# Minibinder mutations against a bacterial DinB-like protein

The site on this bacterial DinB-like domain-containing protein poses a problem of mixed chemistry. Its largely helical surface places nonpolar side chains among acidic, basic and neutral polar ones, so a partner must cover the greasy patches without leaving buried polar groups unpaired. The binder is a 73-residue minibinder that faces the site with its second and third helices.

Target sequence: MSLPLVKHYCDILEITPSMLNTWLIEMPDDVIRQNEGGDTWRPIDIVGHLIHNEETDWLPRIQIIMGSGEDKNFEPFDRMAQFQRFKGFSLVELLNMFSSLRFRNVREIRKLNLTERDLEQEGIHPAFGRVTLRQLLAAYVVHDQTHIYQIARCVSYPLRDEVGPWNDYLKILNQN

Starting binder sequence: DDREEALALLKEMEENKPDEEELYEAYEYINDLAMEYIKEHPGSENKDEDAYFYNKILNRFFDLYMRVRRRRR

Structure prediction before any mutation:
């Protein structure tokens, strides 16, 4: 019997690829390849980042916490890996990859049948020290949301001079 | 042809009202085809059109999966 909290998190996580796909798939290439100014990331880079997380961050760390091994240290995450890994990829290819990986990973989490006691088990994060599985799962969910907001800023930014008098009221345009 | 196989599997799943495990297995097979295609055809002139083909199939599988999973609530 799955915990209601874990079911709720998995239900959220499995929707993100469909949401991003519906949102971004038909956008002009120049929109998905334009950042929000400076050295910030583009929408396509953010999707690549999410892919790299799916392969090297969330599920591997859950598996470390839940595994029988004594070494509970997480491997460091390379938050810049997407720039070399996905050079030359189209957005639709990256959306397909993200959909595939997220679907697989969420199913793996459901199959663990996590208990309340499991949620208190710990791993060792290279920057934060001891963290619980409860915290890691919550961070996984919120991480999607922070990058959705980041993409929303990228999509909004090109229109900053077009919104006229609404500029003062649209807080997403006031990031400095 | 992998694309024809993917489409045939999608149509079979849509017609036969599969359970969650059947959809999971079919989705994993389609995912493997789509991921293998991406790795084998970097820089193809038809790259985006082929990726859109797999995107549509993956989306329809996910929709079926969600319908089946919601019935189990």
């Amino acid at each position: 019997m799955s915990l209601p909290l874990v079911k709720h998190y998995c239900d959220i996580l499995e929707i993100t690829p469909s949401m991003l796909n519906t949102w971004l798939i038909e956008m002009p290439d120049d929109v998905i390849r334009q950042n929000e100014g400076g050295d910030t990331w583009r929408p396509i880079d953010i999707v690549g980042h999410l892919i790299h997380n799916e392969e090297t961050d969330w599920l591997p760390r859950i598996q470390i916490i839940m595994g029988s091994g004594e070494d509970k240290n997480f491997e460091p995450f390379d938050r810049m890996a997407q720039f070399q890994r996905f050079k030359g990829f189209s957005l639709v290819e990256l959306l397909n990859m993200f959909s595939s990986l997220r679907f697989r990973n969420v199913r793996e989490i459901r199959k663990l049948n996590l208990t309340e006691r499991d949620l208190e088990q710990e791993g060792i994060h290279p920057a934060f020290g001891r963290v619980t599985l409860r915290q890691l799962l919550a961070a996984y969910v919120v991480h999607d949301q922070t990058h959705i907001y980041q993409i929303a800023r990228c999509v909004s930014y090109p229109l900053r001079d077009e919104v006229g008098p609404w500029n003062d009221y649209l807080k997403i345009l006031n990031q400095n | 042809d992998d694309r024809e196989e993917a489409l045939a599997l999608l149509k079979e799943m849509e017609e036969n009202k599969p359970d969650e495990e059947e959809l999971y297995e079919a989705y994993e097979y389609i995912n493997d085809l789509a991921m293998e295609y991406i790795k084998e055809h970097p820089g193809s002139e038809n790259k985006d059109e082929d990726a859109y083909f797999y995107n549509k199939i993956l989306n329809r599988f996910f929709d079926l999966y969600m319908r089946v999973r919601r019935r189990r609530r």

All structures and binding effects described here are computed, and none is measured. Each trial mutates the working design, the best binder up to that point, and is compared with it.

## Trial 1

Glu25→Asp + Asp48→Leu + Lys56→Gly comes out ahead in the prediction and becomes the working design. In helix 2, Asp25 forms a salt bridge with target Arg107, where glutamate had no lasting contact. In helix 3, Leu48 gives up a hydrogen bond to target Ser90 and only grazes Ser90 and Val92, while position 56 stays off the interface. The new charge pair may help, but no mutation is tested separately.

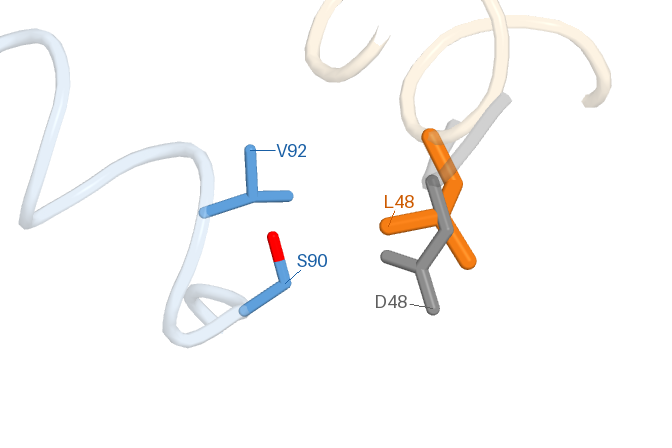
Asp48→Leu beside target Ser90 and Val92, with the old side chain gray, the new one orange and target residues blue. Only one of the repeated predictions is pictured each time, with dashes for its possible hydrogen bonds; some don't hold up in repeat predictions, and the text doesn't count them.

## Trial 2

Glu28→Gln + Ile38→Thr + Lys47→Arg leaves the prediction essentially level and is not kept. Gln28 replaces a salt bridge to target Arg107 with a hydrogen bond and lies against Phe103. Thr38 retains contact with target Glu93 and Met97 and adds Phe89, while Arg47 preserves the loop's salt bridge to Glu93. These may be equivalent exchanges, or their effects may cancel.

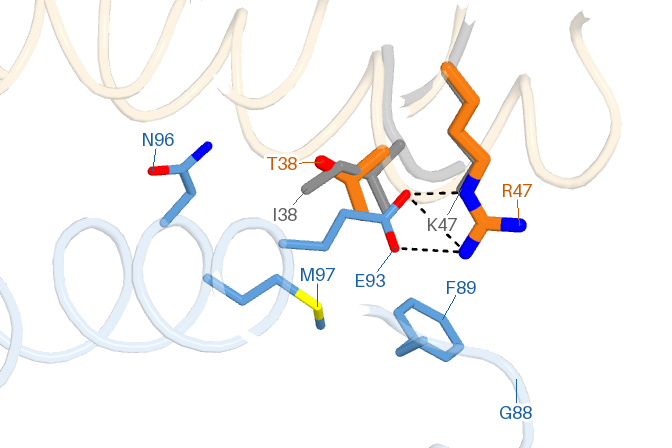
Ile38→Thr and Lys47→Arg with target Phe89, Glu93 and Met97.

## Trial 3

Tyr54→Leu underperforms in silico and is discarded. Either side chain at this helix 3 position merely brushes target Asn96. Binder Tyr24 loses its hydrogen bond to target Arg110, but the contacts offer no clear explanation.

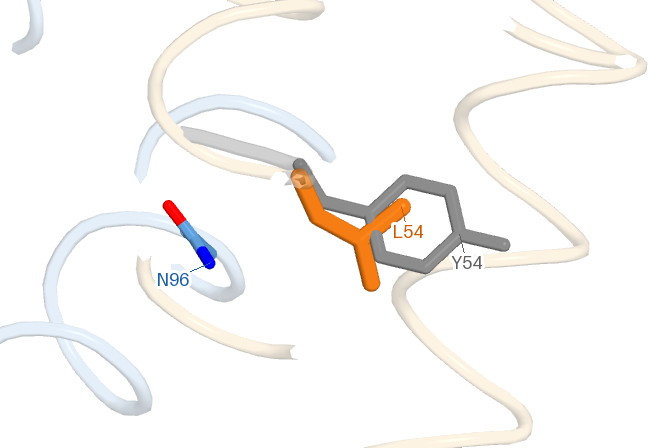
Tyr54→Leu near target Asn96.

## Trial 4

Glu28→Ala is predicted to be harmless, though no better, so glutamate stays. Alanine forfeits the salt bridge to target Arg107 and hardly reaches that residue or Phe103. The bridge appears dispensable, perhaps because binder Asp25 also pairs with Arg107.

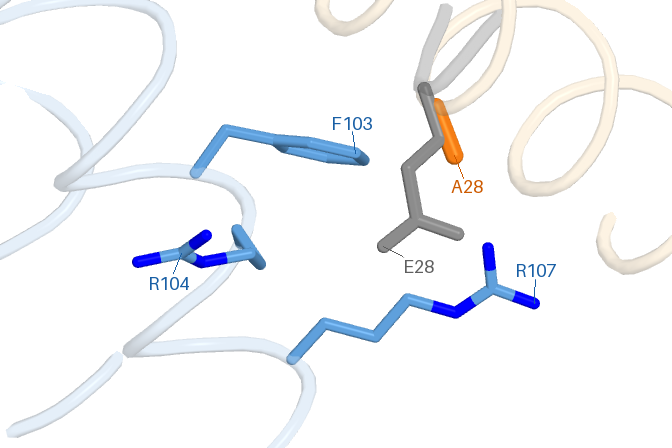
Glu28→Ala with target Phe103, Arg104 and Arg107.

## Trial 5

Ala51→Glu gives a predicted loss and is set aside. Alanine, in helix 3, rests against target Val92 and shares a backbone hydrogen bond with Asn96. Glutamate keeps these and adds further bonding to Asn96, but brings its negative charge close to target Glu93. Crowding and repulsion plausibly outweigh the addition.

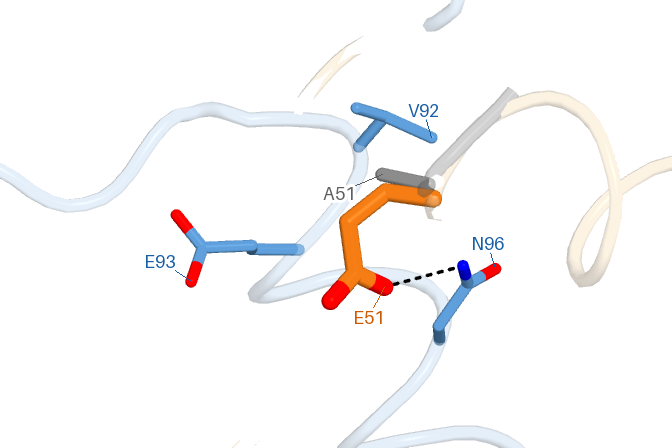
Ala51→Glu with target Val92, Glu93 and Asn96.

## Trial 6

Ala51→Asn falls far behind in the prediction and is dropped. The variant cannot be placed reliably on the target, so its contacts are unknown. Since asparagine is neutral, charge cannot be the whole difficulty here. Space beside target Val92 and Asn96 is probably limited, although size alone does not explain why the longer glutamate does less harm.

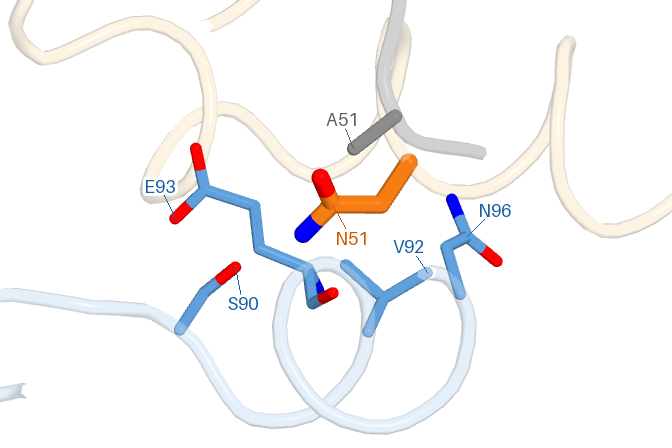
Ala51→Asn, overlaid on the earlier design's pose, with target Val92, Glu93 and Asn96.

## Trial 7

Glu28→Tyr makes no appreciable difference by the score and is not adopted. Tyrosine lies along target Arg104 and Arg107 in place of the salt bridge, and binder Asp25 also loses its bridge to Arg107. Ring contact with the arginines may compensate. With alanine also tolerated, position 28 looks permissive.

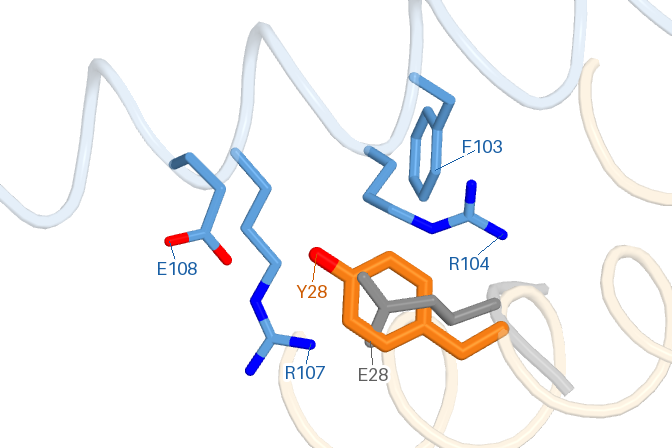
Glu28→Tyr among target Phe103, Arg104, Arg107 and Glu108.

## Trial 8

Glu28→Asn + Asn31→Arg + Asn59→Asp produces a large predicted loss and is rejected. Asn28 has no persistent target contact. Arg31 still meets target Ser100 but lacks the hydrogen bond, and Asp59, in helix 3, loses the hydrogen bond to target Asn21. The tolerance at position 28 casts suspicion on the other mutations, though neither is isolated.

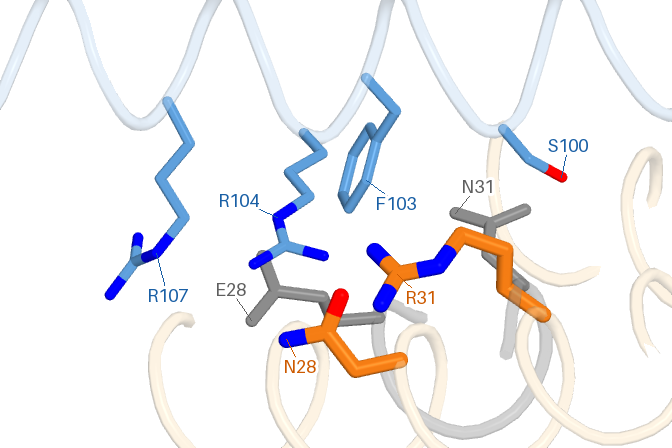
Asn31→Arg and Glu28→Asn with target Ser100, Phe103, Arg104 and Arg107.

## Trial 9

Tyr24→Leu is superior by the score and is carried forward. In helix 2, leucine retains the packing against target Phe103 and Arg107 and the backbone hydrogen bond to Arg107. The tyrosine's hydrogen bond to target Arg110 disappears, so it is apparently not essential. A compact aliphatic group may simply fit this surface better.

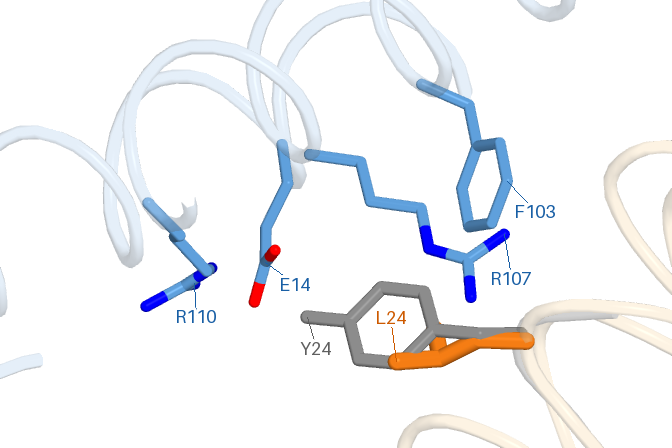
Tyr24→Leu with target Phe103, Arg107 and Arg110.

## Trial 10

Tyr65→Phe is predicted to be harmful, and tyrosine is retained. Removing the hydroxyl from this helix 3 residue abolishes its hydrogen bond to target Glu14, although the ring stays against Glu14 and gains contact with Phe103. Binder Met66 loses its contact with target Ile15, and binder Arg69 part of its hold on Asp11. The hydroxyl may help position this end of the helix.

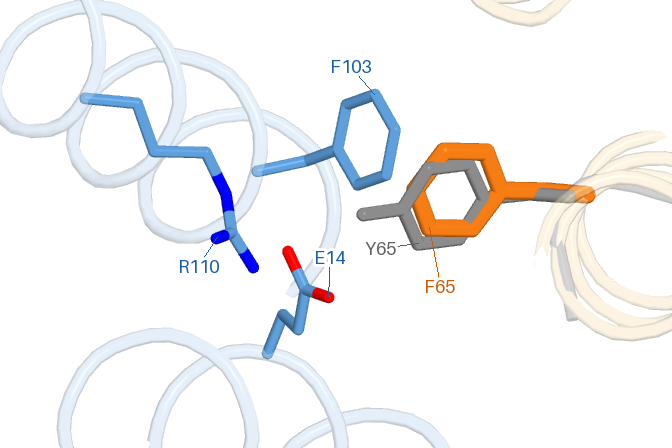
Tyr65→Phe with target Glu14, Phe103 and Arg110.

## Trial 11

Met35→Ala is inferior by the score and is not kept. Methionine extends from helix 2 across target Met97, Ser100 and Leu101, whereas alanine only skims Ser100. Binder Asn31 also shifts to a backbone hydrogen bond with Ser100. Uncovering the nonpolar patch is the likely cost.

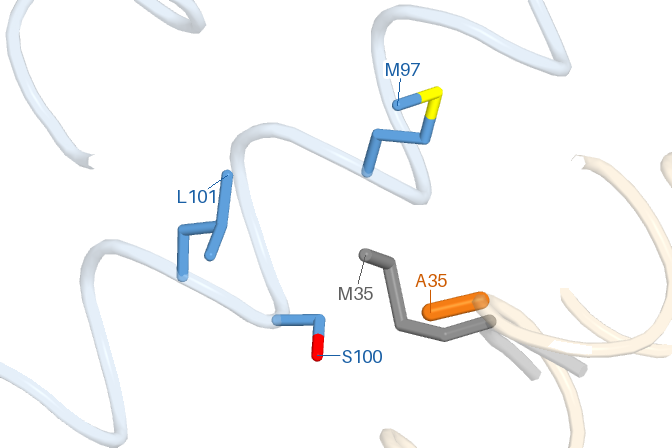
Met35→Ala opposite target Met97, Ser100 and Leu101.

## Trial 12

Pro42→Gly outperforms the working design in silico and replaces it. Proline, in the loop between helices 2 and 3, has no stable target contact, and glycine only just approaches target Phe89 and Glu93. Binder Ile38 trades contact with target Phe89 for Asn96. A more flexible loop may let neighboring residues settle, since glycine itself adds little contact.

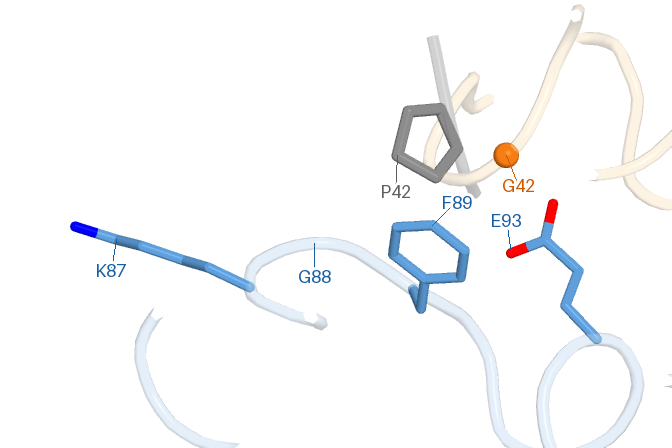
Pro42→Gly near target Phe89 and Glu93.

## Trial 13

Ala51→Ser is neutral in the prediction, and alanine remains. Serine preserves the contact with target Val92 and the backbone hydrogen bond to Asn96. Set beside glutamate and asparagine, this suggests that the position accepts polarity if the side chain is small.

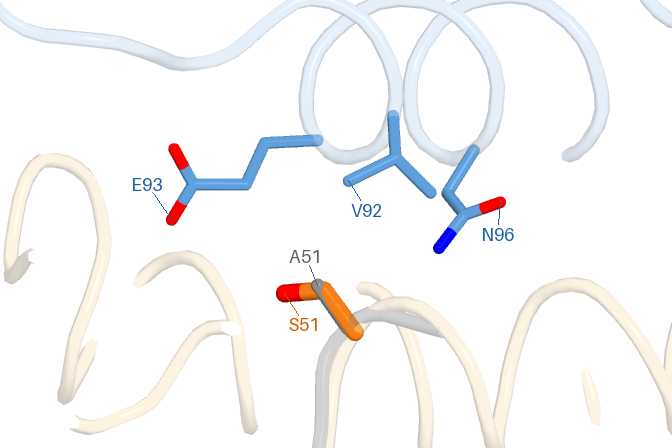
Ala51→Ser with target Val92, Glu93 and Asn96.

## Trial 14

Asn31→Leu comes out behind in the prediction and is discarded. Leucine, in helix 2, contacts target Ser100 and Phe103 but cannot offer the amide's hydrogen bond to Ser100. The added nonpolar contact seems a poor exchange, consistent with Arg31 lacking the same bond in trial 8.

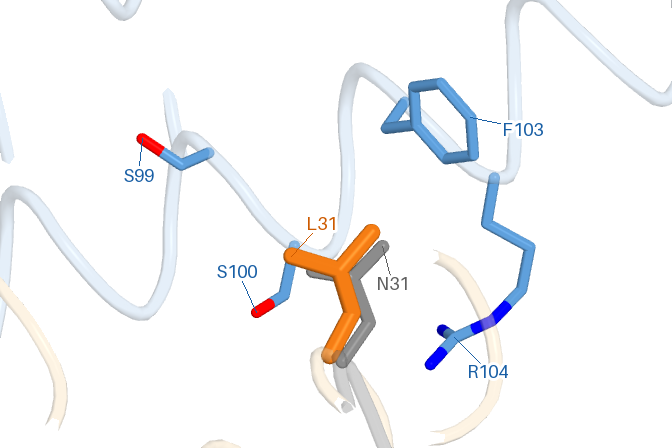
Asn31→Leu with target Ser100, Phe103 and Arg104.

## Trial 15

Arg69→Lys brings neither predicted gain nor loss, so arginine stays. Late in helix 3, lysine keeps the salt bridges to target Asp11 and Glu14 and remains near the like-charged Arg110. It loses the packing against Asp11 and the hydrogen bond to its backbone. Positive charge thus seems to matter more than arginine's particular shape.

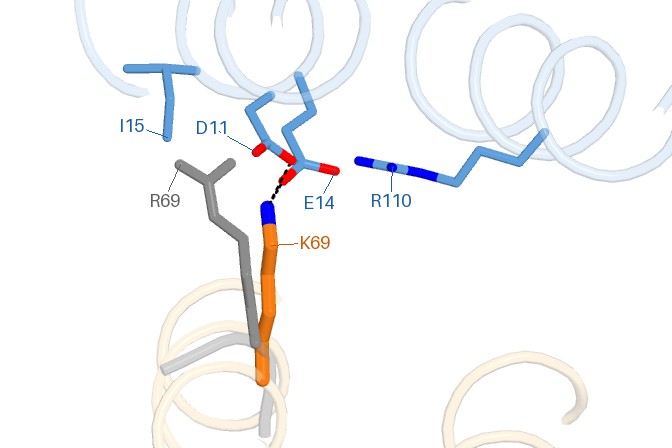
Arg69→Lys with target Asp11, Glu14 and Arg110.

## Trial 16

Leu24→Tyr + Phe62→Asn + Arg69→Lys is predicted to be harmful and is not adopted. Tyr24 meets target Phe103 and Arg107 without leucine's backbone hydrogen bond. Phe62, in helix 3, covers target Ile15 and Ser18, while Asn62 makes only glancing contact with Ser18. Lys69 keeps its salt bridges and is neutral when tested alone. The reversal of trial 9 and the missing ring may both contribute, in unknown shares.

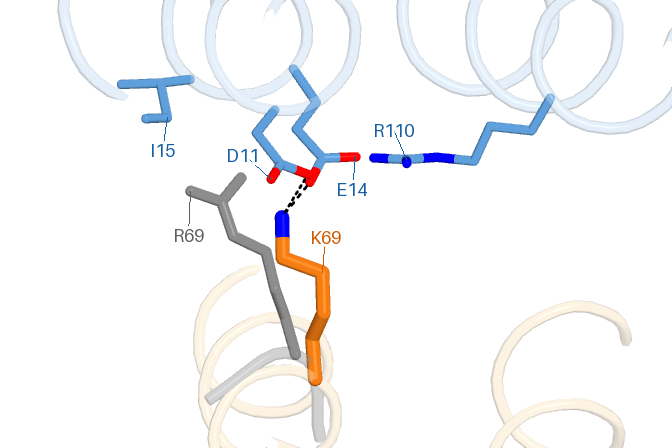
Arg69→Lys, one of this trial's mutations, with target Asp11, Glu14, Ile15 and Arg110.

## The resulting design

The best design, from trial 12, carries Tyr24→Leu + Glu25→Asp + Pro42→Gly + Asp48→Leu + Lys56→Gly. It is far superior to the starting binder by the score, and its interface is modelled with confidence.

Final binder sequence: DDREEALALLKEMEENKPDEEELLDAYEYINDLAMEYIKEHGGSENKLEDAYFYNGILNRFFDLYMRVRRRRR

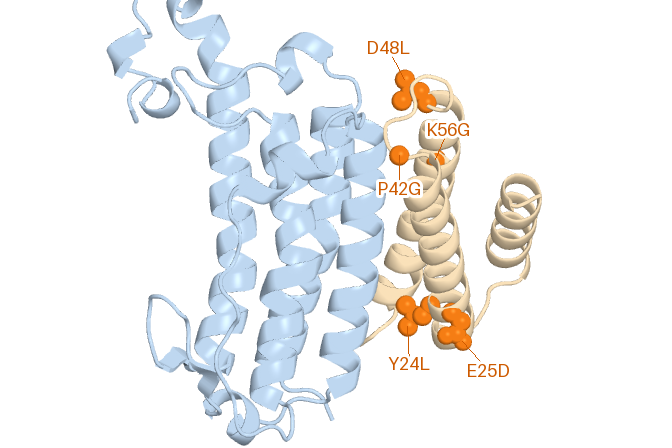
The whole final complex, with the target pale blue, the binder pale orange and side chains that differ from the start as orange spheres.

## What the predictions favor

Along binder helix 2, the predictions favor leucine over tyrosine at position 24, against target Phe103 and Arg107. They also favor a hydrogen-bonding amide at 31 for Ser100 and a long nonpolar side chain at 35 over Met97 and Leu101. Acidic binder residues surround target Arg107, but position 28 accepts quite different side chains. In the following loop, glycine is preferred to proline at 42.

Along helix 3, the target appears to want alanine or serine at 51 beside Val92 and Asn96, tyrosine at 54, a tyrosine hydroxyl at 65 for Glu14, and arginine or lysine at 69 for Asp11 and Glu14. Binder Phe62 covers target Ile15 and Ser18, though its contribution is not isolated. Binder Tyr52 and Asn55 also sit in the interface but are untested.

The predictions argue against larger polar side chains at binder position 51, shortening Met35, and trading the hydrogen bonds of Asn31 or Tyr65 for nonpolar contact.